Nanobody design against a Hymenolepididae dynein light chain

This site on a Hymenolepididae dynein light chain poses a mixed chemical problem. A valine-bearing strand lies beside a helix dotted with glutamates, and an adjoining loop carries both acidic and basic side chains. A binder has to accommodate nonpolar surface, backbone polar groups and opposite charges close together.

Target sequence: MNEHRSVSVGSHEHTEGSRPILPIPGPEDREIRVTVKCVRMSEEMISYAAVTAEQALKQNATRKDVAAFVKKRFDEKYGPLWHCIVGRDFGSYITHQEQGFIVFRVDDWAFLLFATRQ

Starting nanobody: QVQLQESGGGLVQAGGSLRLSCAASGRTFGVLTMGWFRQAPGKEREFVAAINWVYKKTYDADSVKGRFAISRDNAKNTVYLQMNSLKPEDTAVYYCAAEEGTTRRPRREYFQYWGQGTQVTVSS

Here is the predicted structure of the unmutated complex.
Amino acid sequence: MNEHRSVSVGSHEHTEGSRPILPIPGPEDREIRVTVKCVRMSEEMISYAAVTAEQALKQNATRKDVAAFVKKRFDEKYGPLWHCIVGRDFGSYITHQEQGFIVFRVDDWAFLLFATRQ
Amino acid sequence: QVQLQESGGGLVQAGGSLRLSCAASGRTFGVLTMGWFRQAPGKEREFVAAINWVYKKTYDADSVKGRFAISRDNAKNTVYLQMNSLKPEDTAVYYCAAEEGTTRRPRREYFQYWGQGTQVTVSS
């Protein structure tokens, strides 16, 4: 089992529930940037994670709702049990399924998305 | 920390074809866009083509659209540039480039890793 036991991004923003998620710039003036920091999943899943996170940020006002959106979409497409954390900075240390883990960013927003059994 | 190695350059007659390869090695998991640029003597390096893993898209410069095709072999961390209907103005050093991360539209300033280049010469 290829377990990713340690991921650190920095953590101090998860408590700020009322902050705006993203300003939406004009399409030609700003491009959303996606980066992947760690991954244990297929390229198809990476693509789906990035696209789903972009949708979540556009459609939801709070970090909790963004995380819920992504988690629910992954549960629906790949089966339970997925978990998602969204923030500016956070540390994490988790155990995940071998082919179910990604840490990525969409602009300044960090996402931790991973699967567990049961 | 990503290394890029081009191959496949050479001399070819106008109207001919050539396929360039670029193998990526090192810490490649964060590389989400790869592409090709070219530089003719006395000119600035210009974009040729790119391929994006996240949005599943390819991009071509207008000057090569319909003649060049970029593709990827996921199993080998390798991208290819198939160049058909070559013209003397395609003569240049061709550089493989990679971006840690991606955007919906590739831009030269976002590419962080570069190969050493391979010469393509198209004779008339």
């Amino acid at each position: 089992m290829n377990e990713h036991r340690s991921v650190s991004v920095g953590s101090h923003e998860h408590t700020e529930g009322s902050r705006p998620i993203l300003p939406i710039p004009g399409p030609e003036d700003r491009e959303i940037r996606v980066t992947v920091k760690c991954v244990r999943m297929s390229e198809e899943m990476i693509s789906y994670a990035a696209v789903t996170a972009e949708q979540a940020l556009k459609q939801n006002a709070t970090r909790k709702d963004v995380a819920a959106f992504v988690k629910k979409r992954f549960d629906e497409k790949y089966g339970p049990l997925w978990h998602c954390i969204v923030g500016r900075d956070f540390g994490s240390y988790i155990t995940h399924q071998e082919q179910g883990f990604i840490v990525f960013r969409v602009d300044d927003w960090a996402f931790l998305l991973f699967a567990t059994r049961q | 920390q990503v290394q890029l190695q081009e191959s496949g350059g050479g001399l070819v007659q106008a109207g001919g074809s050539l396929r360039l390869s670029c193998a990526a090695s090192g810490r490649t998991f964060g590389v989400l866009t790869m592409g090709w640029f070219r530089q003719a003597p006395g000119k600035e390096r210009e974009f040729v083509a790119a391929i994006n893993w996240v949005y599943k898209k390819t991009y071509d410069a207008d000057s090569v659209k319909g003649r060049f095709a970029i593709s990827r072999d996921n199993a080998k961390n390798t991208v290819y540039l198939q160049m058909n209907s070559l013209k003397p103005e395609d003569t240049a050093v061709y550089y493989c480039a990679a971006e840690e991360g991606t955007t919906r539209r590739p831009r030269r300033e976002y590419f962080q890793y570069w190969g050493q280049g391979t010469q393509v010469t198209v004779s008339s």

All structures here are computed, and calculation, not measurement, decides whether a change strengthens binding, weakens it or leaves it alone. Numbering runs sequentially along each chain, without an antibody scheme. Target residues are labelled as such; all others belong to the nanobody.

At the start, CDR1 residue F29 rests on target K37. In CDR2, V54 meets target A50 and hydrogen-bonds through its backbone to target S47, while Y55 hydrogen-bonds to target E54. Framework N74 engages target E43. In CDR3, E99 and R104 form salt bridges with target R33 and E54 respectively, and T102 pairs backbones with target V34. This is the first working design.

1. T102→D + R104→F, both in CDR3, gives a mutant that is far less likely to bind, by the model. Phenylalanine cannot keep the arginine's salt bridge to target E54, and aspartate puts a charge beside nonpolar target V34. The mutant has no reliable placement, so either explanation is an inference.

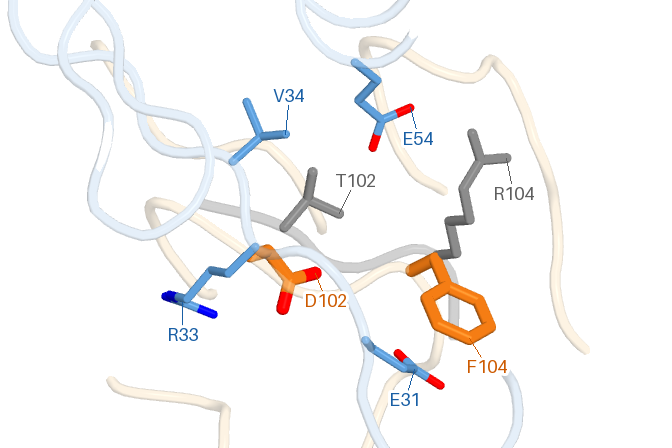
T102→D and R104→F on the earlier pose near target R33, V34 and E54, with old side chains gray, new ones orange and target residues blue. Here and below, any dashes link polar atoms that lie close in one sampled model; the discussion ignores those that don't recur across predictions.

2. L32→S + K56→D + G101→D, one change per CDR, is strongly disfavored by the calculation. Originally L32 and G101 brush the strand around target V34, and K56 grazes target S47. No dependable complex emerges. Adding acids and removing a lysine may suit this glutamate-rich site poorly.

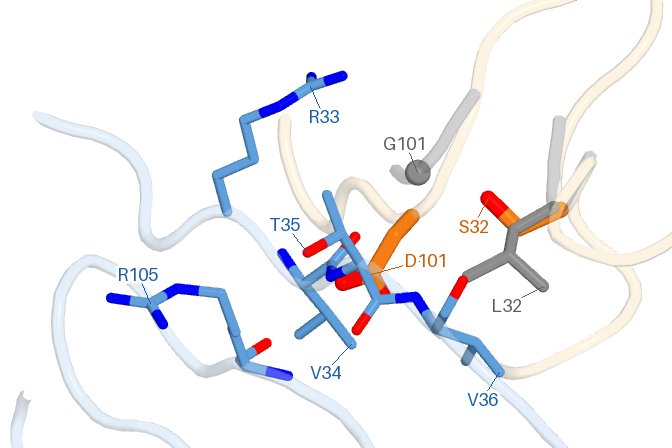
L32→S and G101→D overlaid on the earlier pose, beside target R33, V34, T35 and V36.

3. With L32→W + G101→Q, the nanobody is expected to be a much weaker binder. Both original residues sit lightly against the target strand, and the enlarged mutant finds no convincing fit. Light contact need not mean spare room, and crowding is a plausible cause.

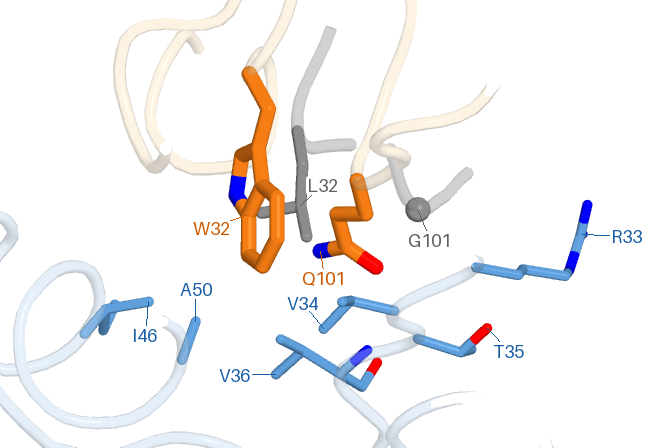
L32→W and G101→Q with target R33 through V36, I46 and A50.

4. The calculation heavily disfavors T102→L + Y110→I in CDR3. T102 bonds to the backbone of target V34, while Y110 only skims target R33. Leucine could make the same backbone bond in principle, which suggests that a side chain matters at one or both positions, but the new pose is too uncertain to say how.

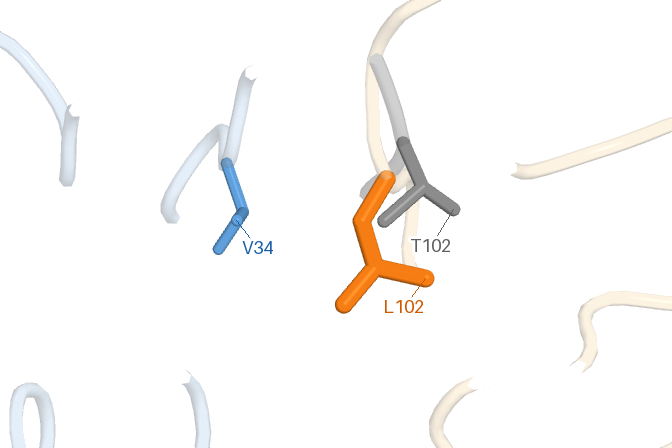
T102→L laid onto the earlier pose next to target V34.

5. G30→R + W53→Y makes the nanobody more likely to bind, by the model. In CDR1, glycine hardly reaches target V36, whereas arginine hydrogen-bonds to the backbone of target M41 and lies against target E43. In CDR2, tyrosine exchanges the tryptophan's faint contacts with target E43 and S47 for packing on target V36. A long cationic donor plausibly suits the acidic end of the helix, and a smaller ring may fit the strand better. Both changes enter the working design.

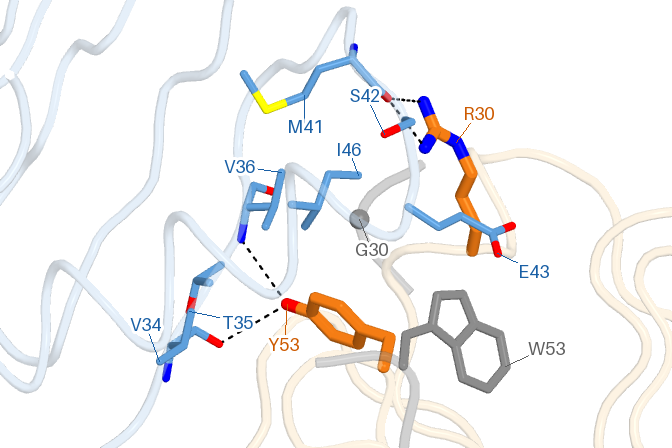
G30→R and W53→Y among target V36, M41, E43 and their neighbors.

6. R30→S + Y53→L is expected to give a weaker binder. Serine settles on target V36 without the bond to target M41, and leucine leaves target V36 for target E43. V31 and T102 also lose their strand packing. New contacts, F29 with target V39 and a salt bridge from R72 to target E43, apparently do not compensate.

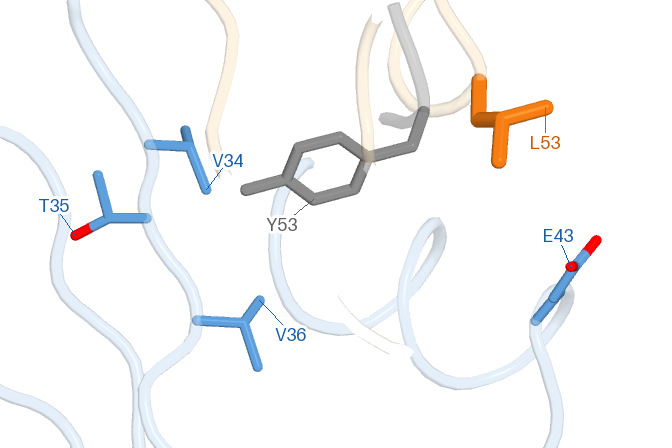
Y53→L with target V34, T35, V36 and E43.

7. The CDR3 mutant G101→P + R107→S is far less likely to bind, by the model. G101 runs lightly along target R33 to T35, and R107 grazes target E31. Proline restricts the backbone and could distort the neighboring T102 pairing, although there is no trustworthy pose to confirm this.

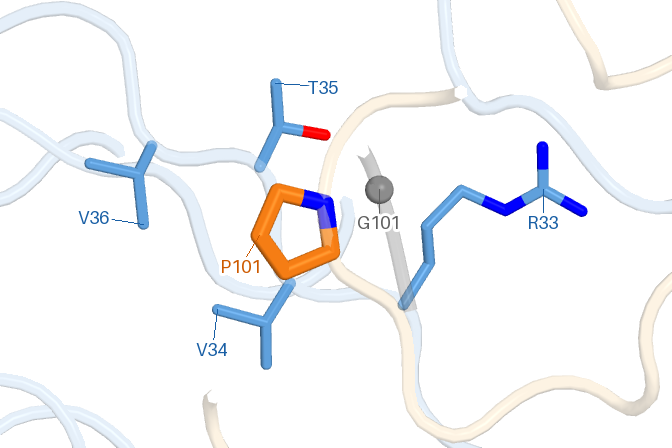
G101→P alongside target R33 through V36.

8. R30→Y + V54→Q + Y55→F is sharply disfavored by the calculation. The changes remove the arginine that bonds to target M41, put a polar amide where valine meets target A50, and delete the hydroxyl that bonds to target E54. Any of these could contribute, and the mutant's own contacts remain unresolved.

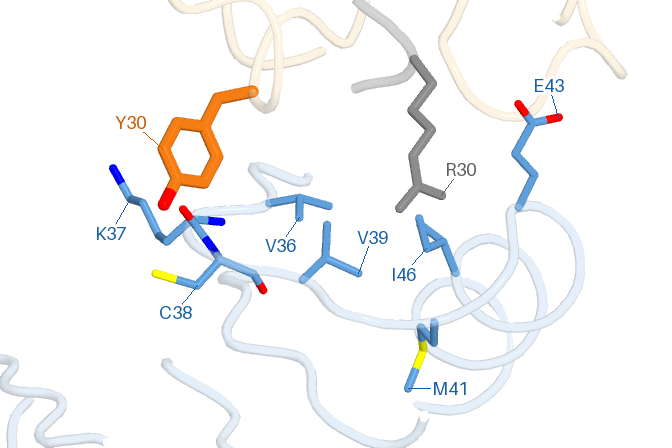
R30→Y on the earlier pose, near target V36, M41, E43 and I46.

9. A weaker binder is expected from K56→S + G101→T. Serine drops the lysine's slight contact with target S47, while threonine gains a hydrogen bond to the backbone of target V34. The nanobody shifts, bringing F29 and L32 onto strand valines but taking R30 off target M41 and E43, and V31 off target V36. The gains seem worth less than the CDR1 contacts given up.

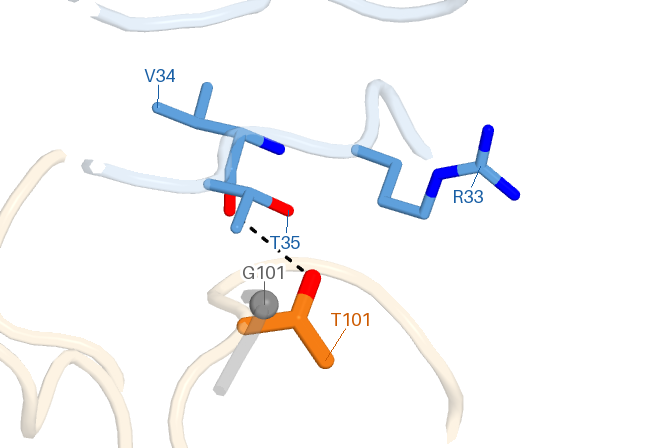
G101→T beside target R33, V34 and T35.

10. Y53→K + E99→M leaves the nanobody less likely to bind, by the model. Lysine trades packing on target V36 for a salt bridge to target E43, and methionine loses the bridge to target R33. In the shifted pose R72 also pairs with target E43, R30 moves to the backbone of target K37, and V31 leaves target V36. New salt bridges evidently do not guarantee a better interface.

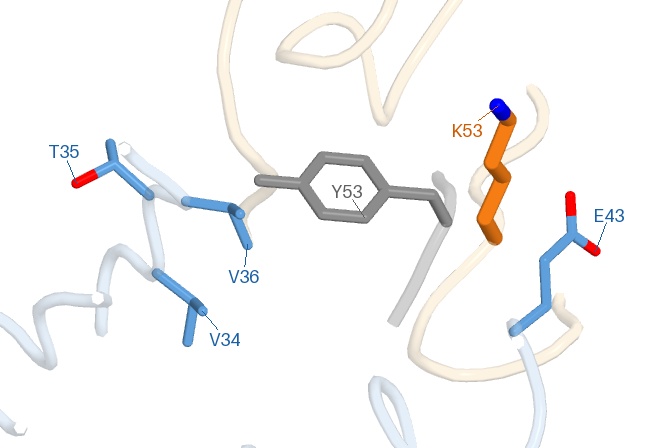
Y53→K with target V34 through V36 and E43.

11. K56→T + T103→E + R107→Y is expected to yield a far weaker binder. In the working design T103 rests on target R33, while K56 and R107 make only glancing contacts. The mutant cannot be placed with confidence. Adding an acid and removing a base near target E31 may make CDR3 too negative.

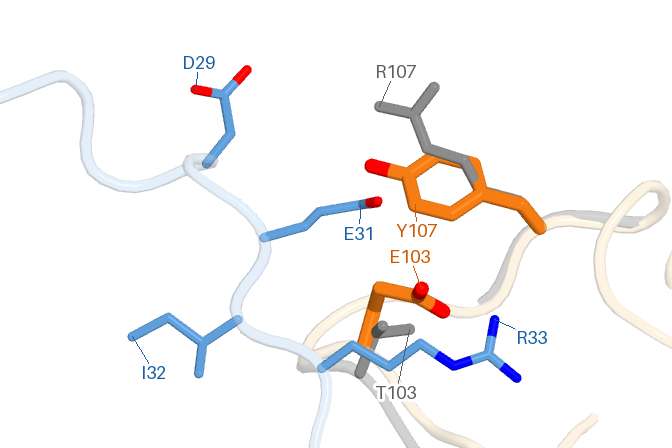
T103→E and R107→Y on the earlier pose, with target D29, E31, I32 and R33.

12. The calculation strongly disfavors R30→G + Y53→L + T102→I. The replaced residues hold target M41 and E43, target V36 and target V34 respectively, and no credible pose remains. The drop exceeds that of the similar mutant 6, hinting at a cost for replacing T102, though position 30 differs too.

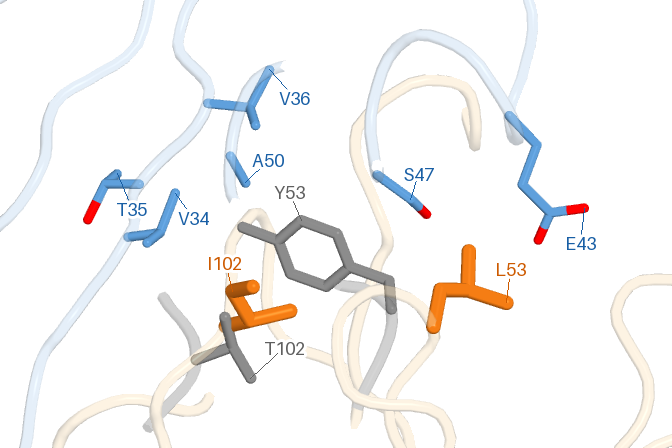
Y53→L and T102→I with target V34, V36, E43, S47 and A50.

13. After V54→N + Y110→M, binding is much less likely, by the model. Valine offers a nonpolar partner to target A50, and Y110 lies at the fringe near target E31 and R33. Burying asparagine against alanine could be costly, an idea consistent with mutant 8, but neither mutant isolates the position or gives a reliable structure.

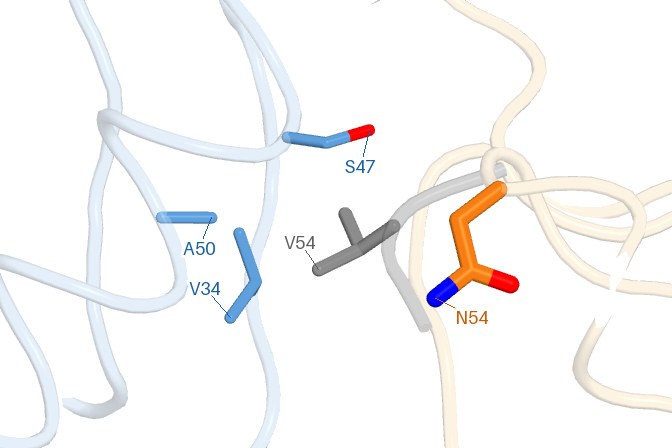
V54→N overlaid on the earlier pose near target V34, S47 and A50.

14. Y55→W + R105→K + Y110→Q is favored by the calculation. Tryptophan gives up the hydrogen bond to target E54 and covers target I32 and V34, a nonpolar patch that plausibly suits its broad ring. K105 makes a backbone hydrogen bond to target E31, which the arginine only brushes. R104 gains one too, and no longer sits close to the like charge of target K58. Q110 stays peripheral. Credit cannot be divided, and all three changes join the working design.

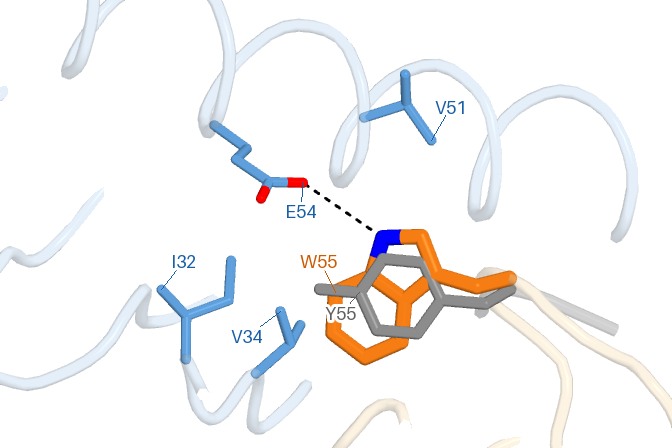
Y55→W with target I32, V34, V51 and E54.

15. R107→N + R108→P, in CDR3, is expected to make a stronger binder. R107 has only a faint contact with target E31, and neither R108 nor either replacement touches the target steadily, so the contacts do not explain the gain. Proline might steady the loop. The working design takes both changes.

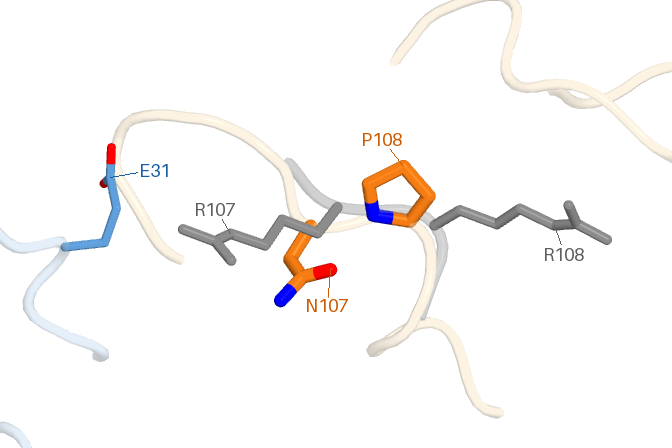
R107→N and R108→P shown with target E31.

16. G101→S + T102→D is disfavored by the calculation. Serine hydrogen-bonds to and leans on target R33, while aspartate keeps the backbone pairing with target V34 but loses the threonine's packing. As the pose moves, F29 and L32 gain contacts, but R30 loses its bond to target M41, and target V36 loses both V31 packing and a backbone hydrogen bond from Y53. As in mutant 9, a side chain at 101 comes with a rearranged CDR1 interface.

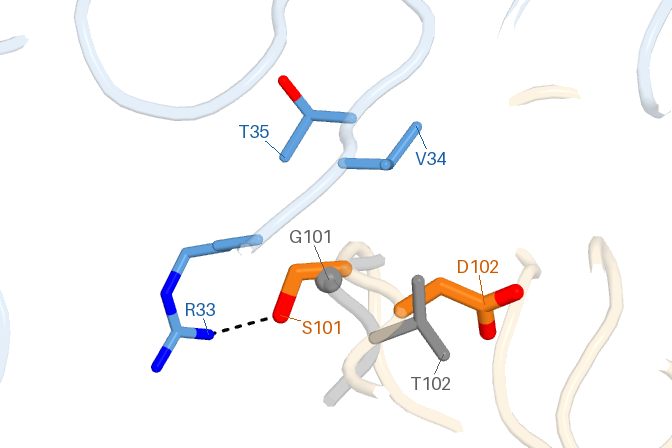
G101→S and T102→D near target R33, V34 and T35, with the old binder laid onto the new pose.

17. E99→L + T103→K + R104→Q makes binding far less likely, by the model. The changes remove the charges that bridge to target R33 and E54, and place lysine where threonine rests on the positive target R33. Lost attraction and added repulsion are reasonable suspects, though no firm pose is available.

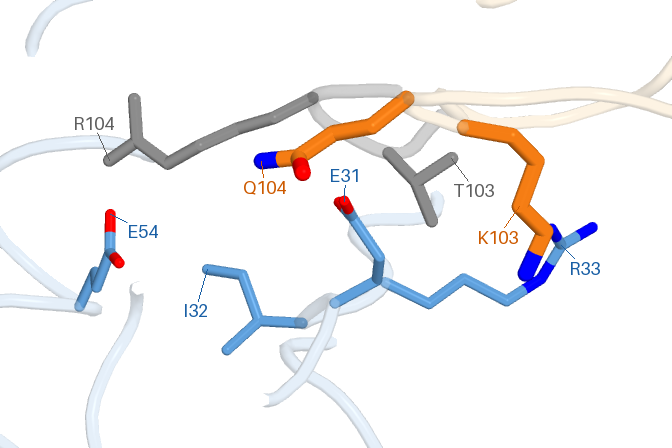
T103→K and R104→Q on the earlier pose, with target E31, I32, R33 and E54.

18. V31→Y + R104→D is expected to produce a much weaker binder. V31 fits against target V36, where tyrosine may be too large. R104 engages target E31 and E54, both of which would tend to repel aspartate. The mutant's placement is uncertain, and the working design stands.

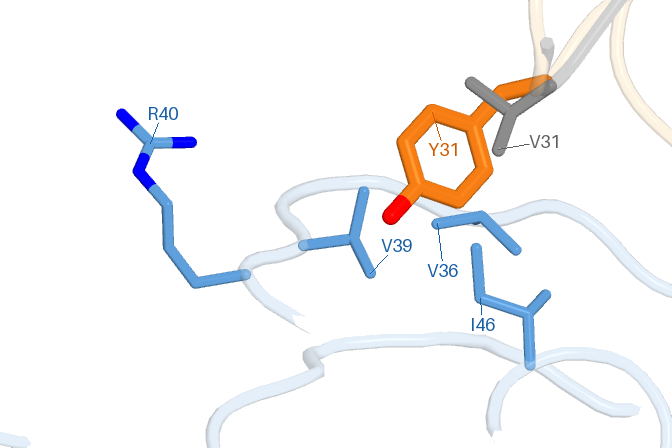
V31→Y laid onto the earlier pose beside target V36, V39, R40 and I46.

The best design is mutant 15, carrying G30→R + W53→Y + Y55→W + R105→K + R107→N + R108→P + Y110→Q. The calculation favors it far above the start, with moderate confidence in the predicted interface.

Final sequence: QVQLQESGGGLVQAGGSLRLSCAASGRTFRVLTMGWFRQAPGKEREFVAAINYVWKKTYDADSVKGRFAISRDNAKNTVYLQMNSLKPEDTAVYYCAAEEGTTRKPNPEQFQYWGQGTQVTVSS

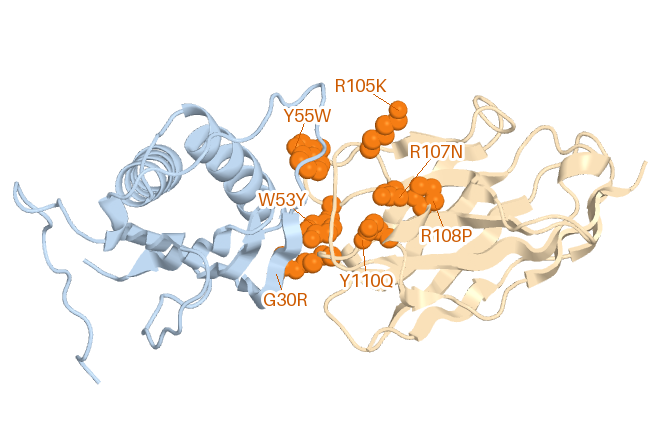
The final complex, with the target pale blue, the binder pale orange and side chains that differ from the start as orange spheres.

The predictions favor a binder that covers the target's nonpolar strand and matches the charges around it. Compact V31 and aromatic Y53 meet target V36, with the tyrosine also bonding to its backbone. Nonpolar V54 covers target V34 and A50, and the large ring of W55 covers target I32. In CDR3, glycine is preferred at 101, followed by threonines that pair with target V34 and rest on target R33. Around this core, R30 supplies a long donor for target M41 beside target E43, N74 an amide for target E43, E99 an acid for target R33, and R104 a base for target E54. The backbones of R104 and K105 hold target E31.

Because every mutant combines changes, these preferences are inferences. The calculation disfavors mutants that add acids to CDR3, remove its salt bridges, replace G101 or T102, or make position 54 polar. It also disfavors those that gain contacts elsewhere while pulling R30 and V31 from their partners.